The target is a response regulator from Eubacteriales.

Target sequence: MQPKVNILFIEDERNILTFVTKLLYGHNYKVTTAITGTGGLQLINSICPDLILLDLGLPDMDGQTIIQQVREWSDCSIIVISARTNEHEKVKALDLGADDYITKPFGSAELLARIRTSLRHSTRMNTSSDQTLPPLQMW

Starting binder sequence: PIDLERITEEDVDRIYEMLKEGKLSSEELKAILDAIFGPGFGADFDEFFIDEEFVEMMKDFVRERQ

In silico complex, binder last:
Amino acid sequence: MQPKVNILFIEDERNILTFVTKLLYGHNYKVTTAITGTGGLQLINSICPDLILLDLGLPDMDGQTIIQQVREWSDCSIIVISARTNEHEKVKALDLGADDYITKPFGSAELLARIRTSLRHSTRMNTSSDQTLPPLQMW
Amino acid sequence: PIDLERITEEDVDRIYEMLKEGKLSSEELKAILDAIFGPGFGADFDEFFIDEEFVEMMKDFVRERQ
């Protein structure tokens, strides 16, 4: 049996959490949830998720700080979900290291497709990195 | 009219057709969503598009109550 892809969903709105969690369970994902940025950061270390769904509208911190902190040590997939439509916020999240940015309102099929795409790209990047190790003998 | 206490999977298909045709008021849609997903869901719904995957979620919730 192959292990399920582990998704961490960081979102403070209960109805959104419940709906998305059930949607992802129905598509064979394992889902862990956090309702605060601080809780999300703690869970990232303990569960080592394959993908993070991050809502920027968190009650306790700027969600973009989570992107920065994760990127200090991890290349895991990060998909941002936000009600903010301005281009500056989108560019900032992507520049900090988010792999994708979804604006609300969003489609369920769109979310699923972007998750699949992000996970596919992460796998290909890891394979390429293994093939480009520097020669140690140059020193 | 759809019986909100006994929504069926066939009713979900009808709801989706009515939505695509613009025949559901905002209040009607909110009441349907509350009946399927639980009290208060419809008030928060503006954050989603109802697409075919969403309709399957509606059917899953209806199926689990039968």

All structures here are computed models of the binder with its target, and all outcomes are predictions drawn from them rather than measurements.

## Candidate 1: Glu47Ile

What does Glu47Ile do in the binder's third helix? It is predicted to be neutral, so the starting design remains the incumbent. Isoleucine gives up the salt bridge to target Lys104 but keeps the packing against Ile16 and Lys104 and the backbone hydrogen bond with Phe106. That salt bridge appears dispensable.

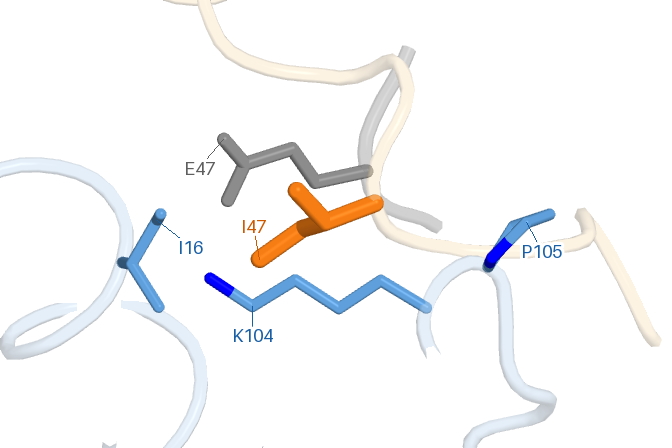
Glu47Ile, with the old side chain in gray, the new one in orange, and target Ile16, Lys104 and Pro105 in blue. Only one of the repeated predictions is pictured each time, with dashes for its possible hydrogen bonds; the discussion ignores those that don't recur across predictions.

## Candidate 2: Phe41Met

How does Phe41Met fare in the same helix? The calculation rates it about level with the incumbent, which stays. Flexible, hydrophobic methionine retains the ring's contacts with target Asn15 and Phe19 and adds Thr18, while binder Asp44 loses its hydrogen bond to Asn15. These changes may offset each other.

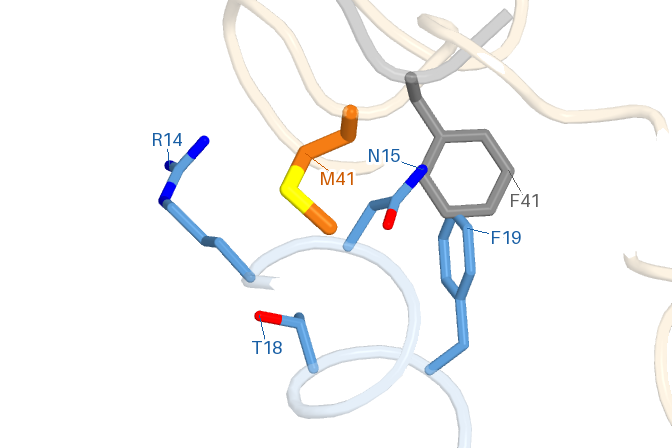
Phe41Met beside target Asn15, Thr18 and Phe19.

## Candidate 3: Phe48Pro

What follows from Phe48Pro, in the loop after that helix? The predicted loss is large. Phenylalanine lies against target Ile16, Phe19, Val20 and Phe106, whereas the proline variant cannot be placed reliably. Proline probably covers too little of this hydrophobic patch and may distort the loop.

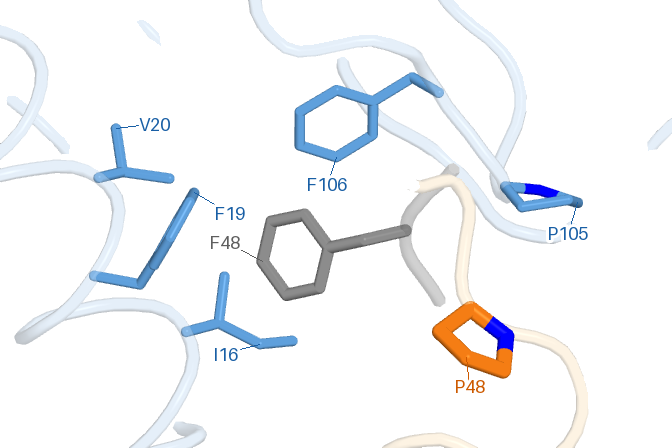
Phe48Pro laid onto the incumbent's pose, with target Ile16, Phe19, Val20 and Phe106.

## Candidate 4: Phe41Thr

How does Phe41Thr compare with the incumbent? It is a poorer predicted binder, and its position on the target is uncertain. Small, polar threonine probably cannot replace the ring's packing against target Asn15 and Phe19.

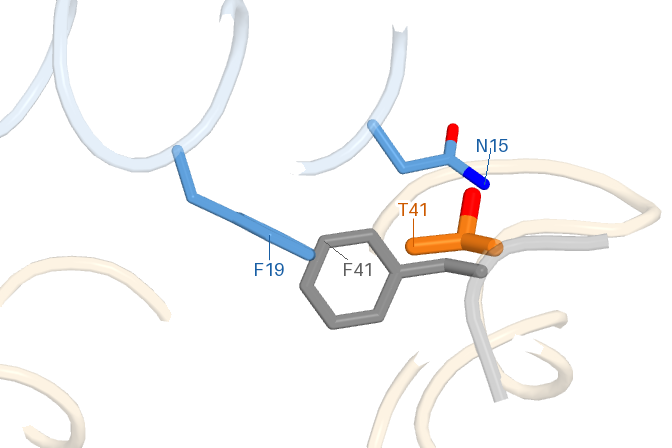
Phe41Thr near target Asn15 and Phe19.

## Candidate 5: Glu53Asn

What is the effect of Glu53Asn in the binder's fourth helix? It is strongly disfavored by the calculation. Glutamate hydrogen-bonds to target His27 and rests against Ser108, Ala109 and Leu112. The variant has no dependable pose, and either lost charge or shorter reach could be responsible.

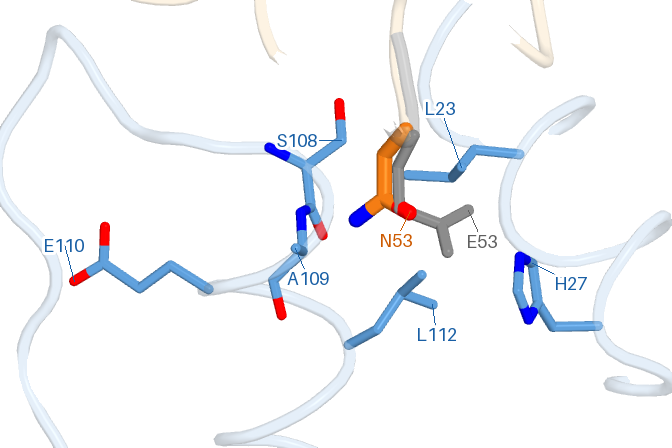
Glu53Asn overlaid on the incumbent's pose, with target His27, Ser108, Ala109 and Leu112.

## Candidate 6: Phe48Tyr

What happens when Phe48Tyr adds a hydroxyl to the loop's ring? The substitution is predicted to be deleterious. No trustworthy arrangement emerges, but the hydrophobic patch around target Ile16 and Phe19 plausibly makes a polar group costly to bury.

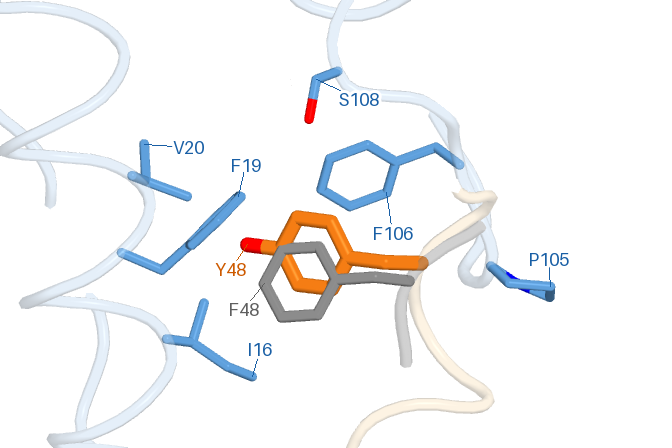
Phe48Tyr among target Ile16, Phe19, Val20 and Phe106.

## Candidate 7: Glu53Asp

Where does Glu53Asp, shorter but still acidic, leave the design? It is a much poorer predicted binder, with no reliable placement. Charge alone is evidently insufficient. Together with the asparagine result, this suggests that glutamate's length matters for reaching target His27 while lying along Leu112.

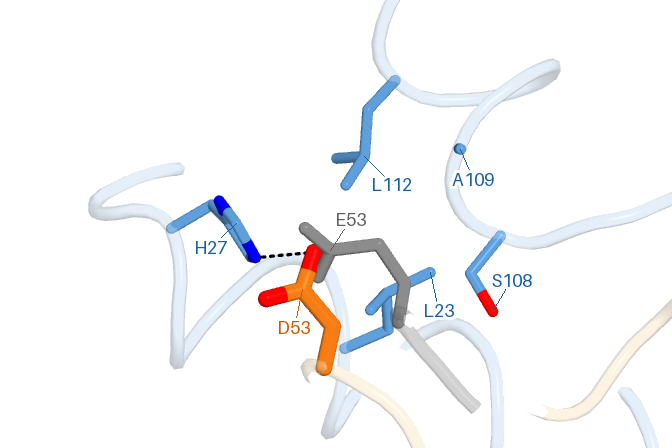
Glu53Asp with target His27, Ser108, Ala109 and Leu112.

## Candidate 8: Phe41Ile

What does the calculation make of Phe41Ile? It disfavors this candidate and leaves its pose unsettled. Isoleucine is hydrophobic like methionine, but it branches near the backbone and may lack the reach to cover target Asn15 and Phe19.

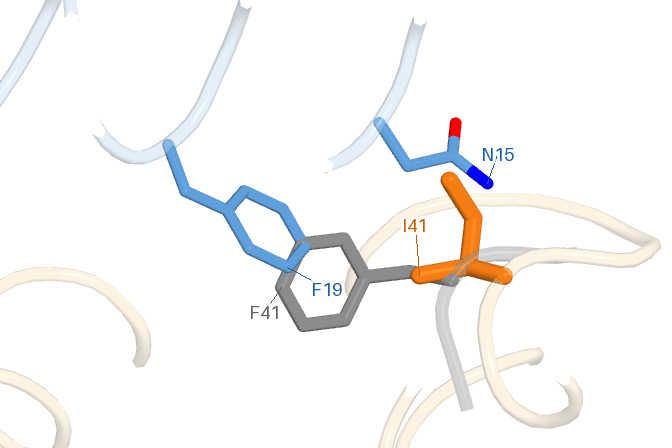
Phe41Ile beside target Asn15 and Phe19.

## Candidate 9: Glu47Lys

What comes of reversing a charge with Glu47Lys? The result is a predicted gain, and this candidate becomes the incumbent. Lysine forms a salt bridge with target Glu13 in place of glutamate's with Lys104, keeping the Ile16 contact and the backbone bond to Phe106. Binder Phe48 loses touch with target Val20. A positive charge may suit this spot because binder Asp44 already puts a negative one close to target Glu13.

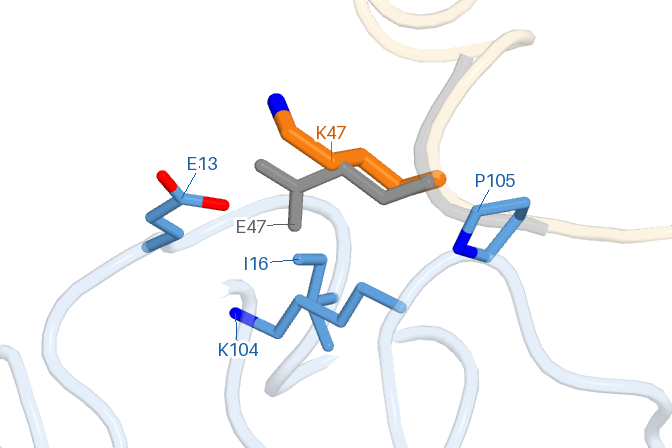
Glu47Lys with target Glu13, Ile16 and Lys104.

## Candidate 10: Phe54Val

How does the design respond to Phe54Val in its fourth helix? The substitution is predicted to be strongly deleterious. The original ring meets target Phe19, and without it the binder has no convincing pose. Valine is probably too short to replace this aromatic contact.

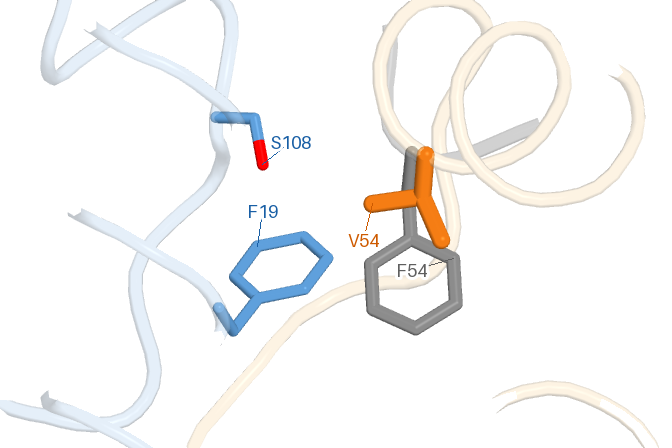
Phe54Val near target Phe19 and Ser108.

## Candidate 11: Phe41Ala

What does Phe41Ala change? It brings a predicted loss. Alanine leaves target Phe19 and only grazes Asn15. Binder Gly40 loses its backbone hydrogen bond to Asn15, and binder Lys47 its packing against target Ile16. Binder Phe45 picks up contacts with Ile16 and Phe19, apparently without making up the difference.

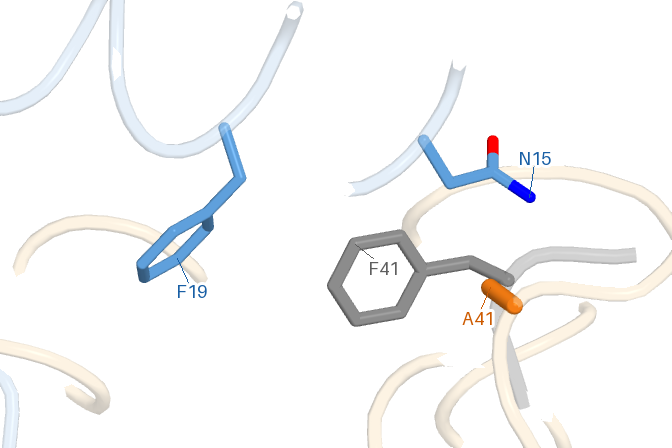
Phe41Ala with target Asn15 and Phe19.

## Candidate 12: Met57Asp

How does Met57Asp fare in the fourth helix? The calculation disfavors it heavily. Methionine lies against target Phe19, Lys22 and Leu23, while the aspartate variant cannot be positioned with confidence. Burying a charge beside these hydrophobic side chains likely outweighs any attraction to Lys22.

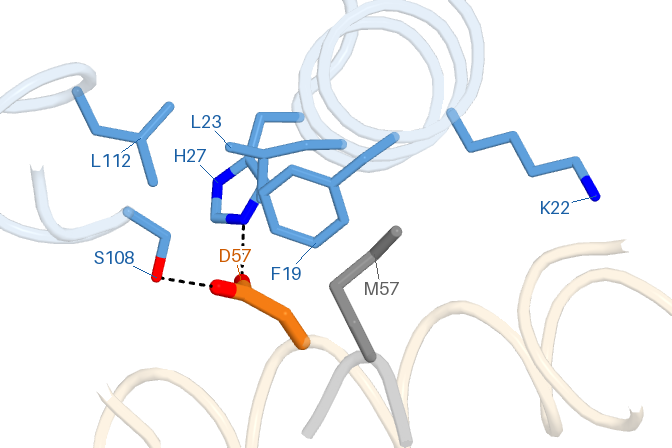
Met57Asp among target Phe19, Lys22 and Leu23.

## Candidate 13: Met57Val

And what of Met57Val at the same position? It is a much better predicted binder and takes over as the incumbent, retaining Lys47. Valine touches the same target residues: Phe19, Lys22 and Leu23. Binder Asp60 gains contact with Lys22, while binder Glu53 loses contact with Leu23. A compact, less flexible side chain may fit more snugly, though the contacts alone do not explain so large an effect.

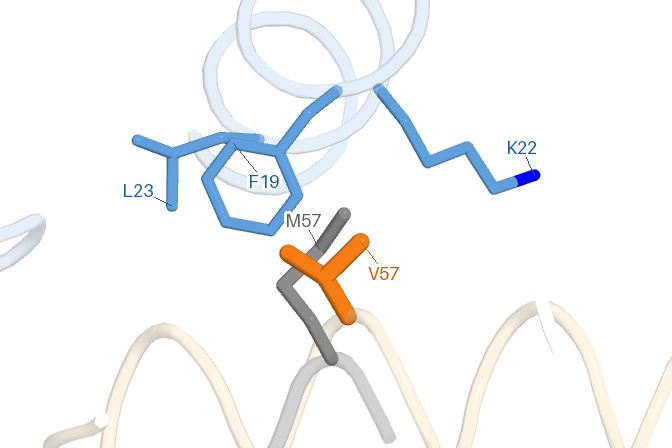
Met57Val among target Phe19, Lys22 and Leu23.

## Candidate 14: Phe48Tyr

How does Phe48Tyr behave alongside binder Lys47 and Val57? It is again predicted to be deleterious. Tyrosine keeps target Ile16 and Phe19 but loses Phe106, and binder Lys47 slips away from Ile16. Accommodating the hydroxyl may shift the ring within its patch.

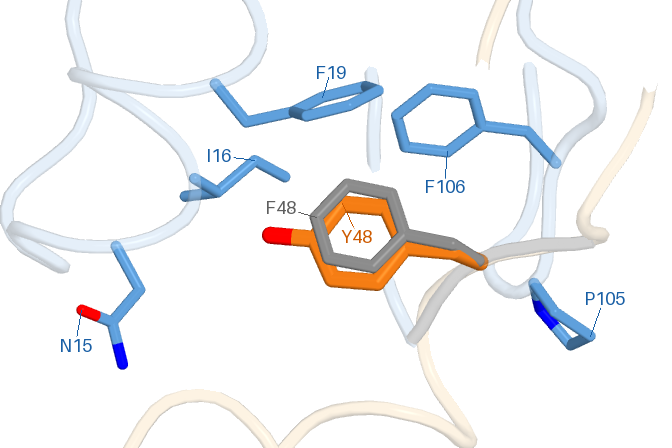
Phe48Tyr beside target Ile16, Phe19 and Phe106.

## Candidate 15: Asp44His

What does Asp44His do in the third helix? It yields a poorer predicted binder. Histidine touches and hydrogen-bonds to target Glu13, giving up aspartate's bond and packing with Asn15. Binder Gly40 also loses its bond to Asn15, and binder Lys47 its contact with target Ile16. The hold on Asn15 seems worth more than the new link.

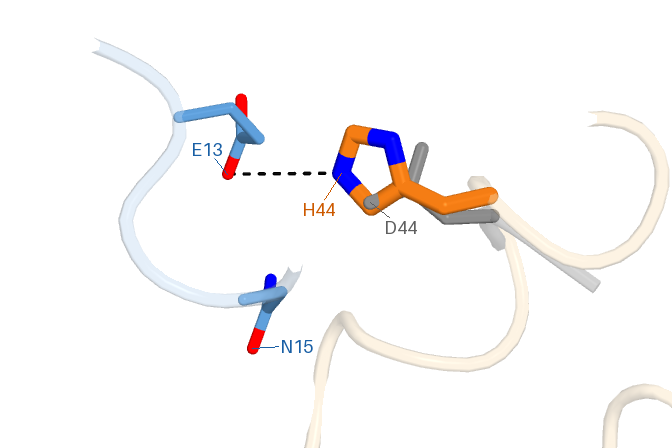
Asp44His with target Glu13 and Asn15.

## Candidate 16: Phe48Asp

What results from Phe48Asp in the loop? There is a large predicted loss, and no credible pose. A short, charged side chain presumably forfeits the ring's packing against target Ile16, Phe19 and Phe106 and is costly to remove from water.

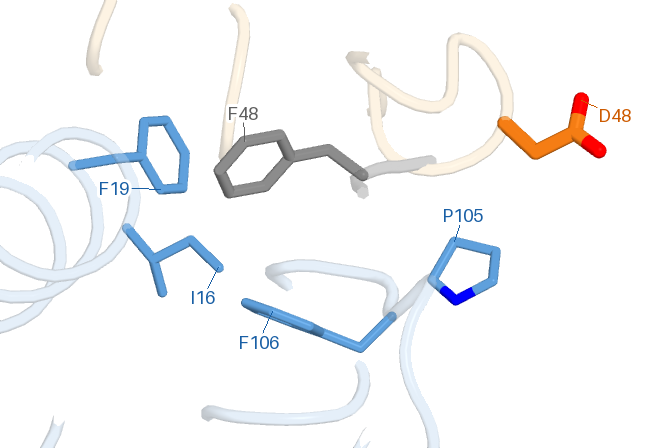
Phe48Asp laid onto the incumbent's pose, with target Ile16, Phe19 and Phe106.

## Candidate 17: Phe49Lys

What about Phe49Lys, one step along the loop? It is predicted to be beneficial and joins Lys47 and Val57 in the incumbent. Lysine loses contact with target Gly107 but preserves the packing against Pro105 and Phe106 and the backbone hydrogen bond with Phe106, so a ring seems unnecessary here. No new contact accounts for the gain.

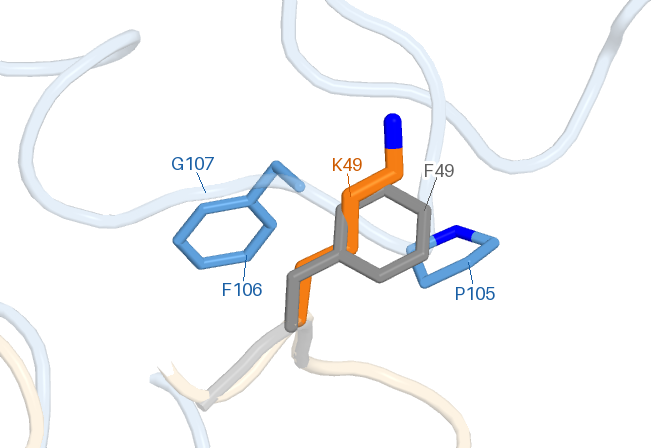
Phe49Lys beside target Pro105, Phe106 and Gly107.

## Candidate 18: Phe41Ser

How does Phe41Ser compare with this incumbent? It is a far poorer predicted binder. Serine loses target Phe19 and scarcely reaches Asn15. Binder Gly40 loses its bond to Asn15, and binder Lys47 parts from target Glu13 and Ile16. Although binder Phe45 now meets Asn15, Ile16 and Phe19, removing the ring seems to unsettle the neighboring contacts.

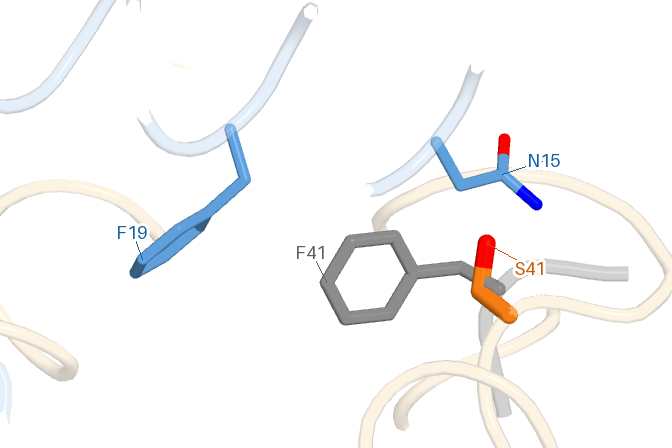
Phe41Ser near target Asn15 and Phe19.

## Candidate 19: Phe41Met

What does Phe41Met do with binder Lys47, Lys49 and Val57 in place? It is now disfavored by the calculation, so phenylalanine stays. Both side chains touch target Asn15 and Phe19, leaving the difference unexplained. A substitution that is neutral in one background need not be so in another.

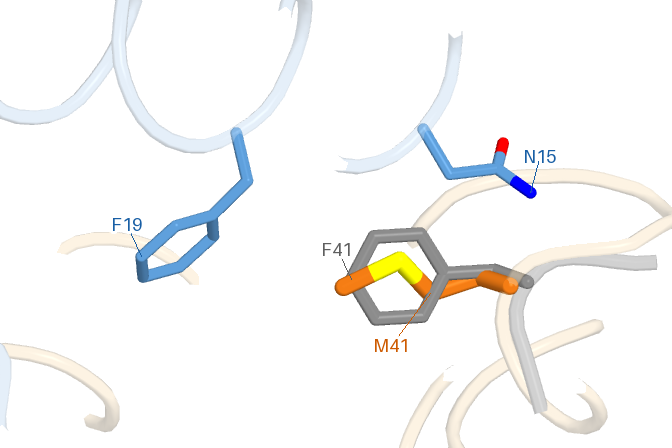
Phe41Met with target Asn15 and Phe19.

## What the predictions favor

The best design carries Glu47Lys, Phe49Lys and Met57Val, and is a far better predicted binder than the start.

Final binder sequence: PIDLERITEEDVDRIYEMLKEGKLSSEELKAILDAIFGPGFGADFDKFKIDEEFVEVMKDFVRERQ

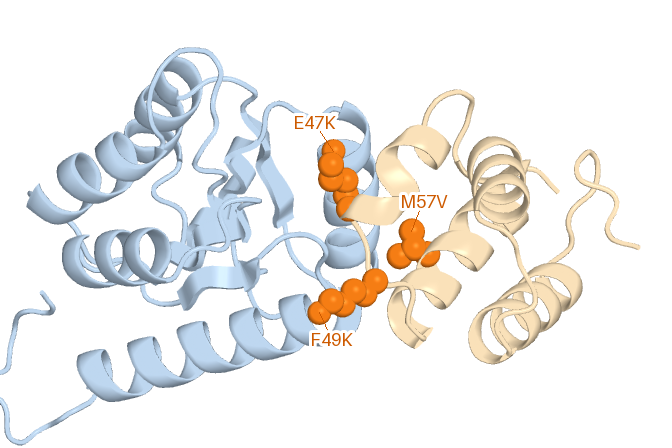
The final complex, with the target in pale blue, the binder in pale orange, and the side chains changed from the start as orange spheres.

The predictions favor hydrophobic cover around target Phe19, supplied by binder Phe37, Phe41, Phe48, Phe54 and Val57. Phenylalanine is preferred at positions 41, 48 and 54, and compact valine at 57 gives the largest predicted gain.

Around this core, they favor binder Asp44 bonding to target Asn15, binder Lys47 pairing with target Glu13, and binder Glu53 reaching target His27. Binder positions 47 and 49 hold target Phe106 through backbone hydrogen bonds, and lysine is the preferred side chain among those tried at both. Binder Asp51 bonds to the backbone of target Ser108 and Ala109, and binder Glu64 pairs with target Lys22, though these two, like Phe37, are untested.

In the binder, the calculations argue against small or beta-branched residues at 41, histidine at 44, proline or tyrosine at 48, shorter side chains at 53 and 54, and aspartate in the hydrophobic positions 48 and 57.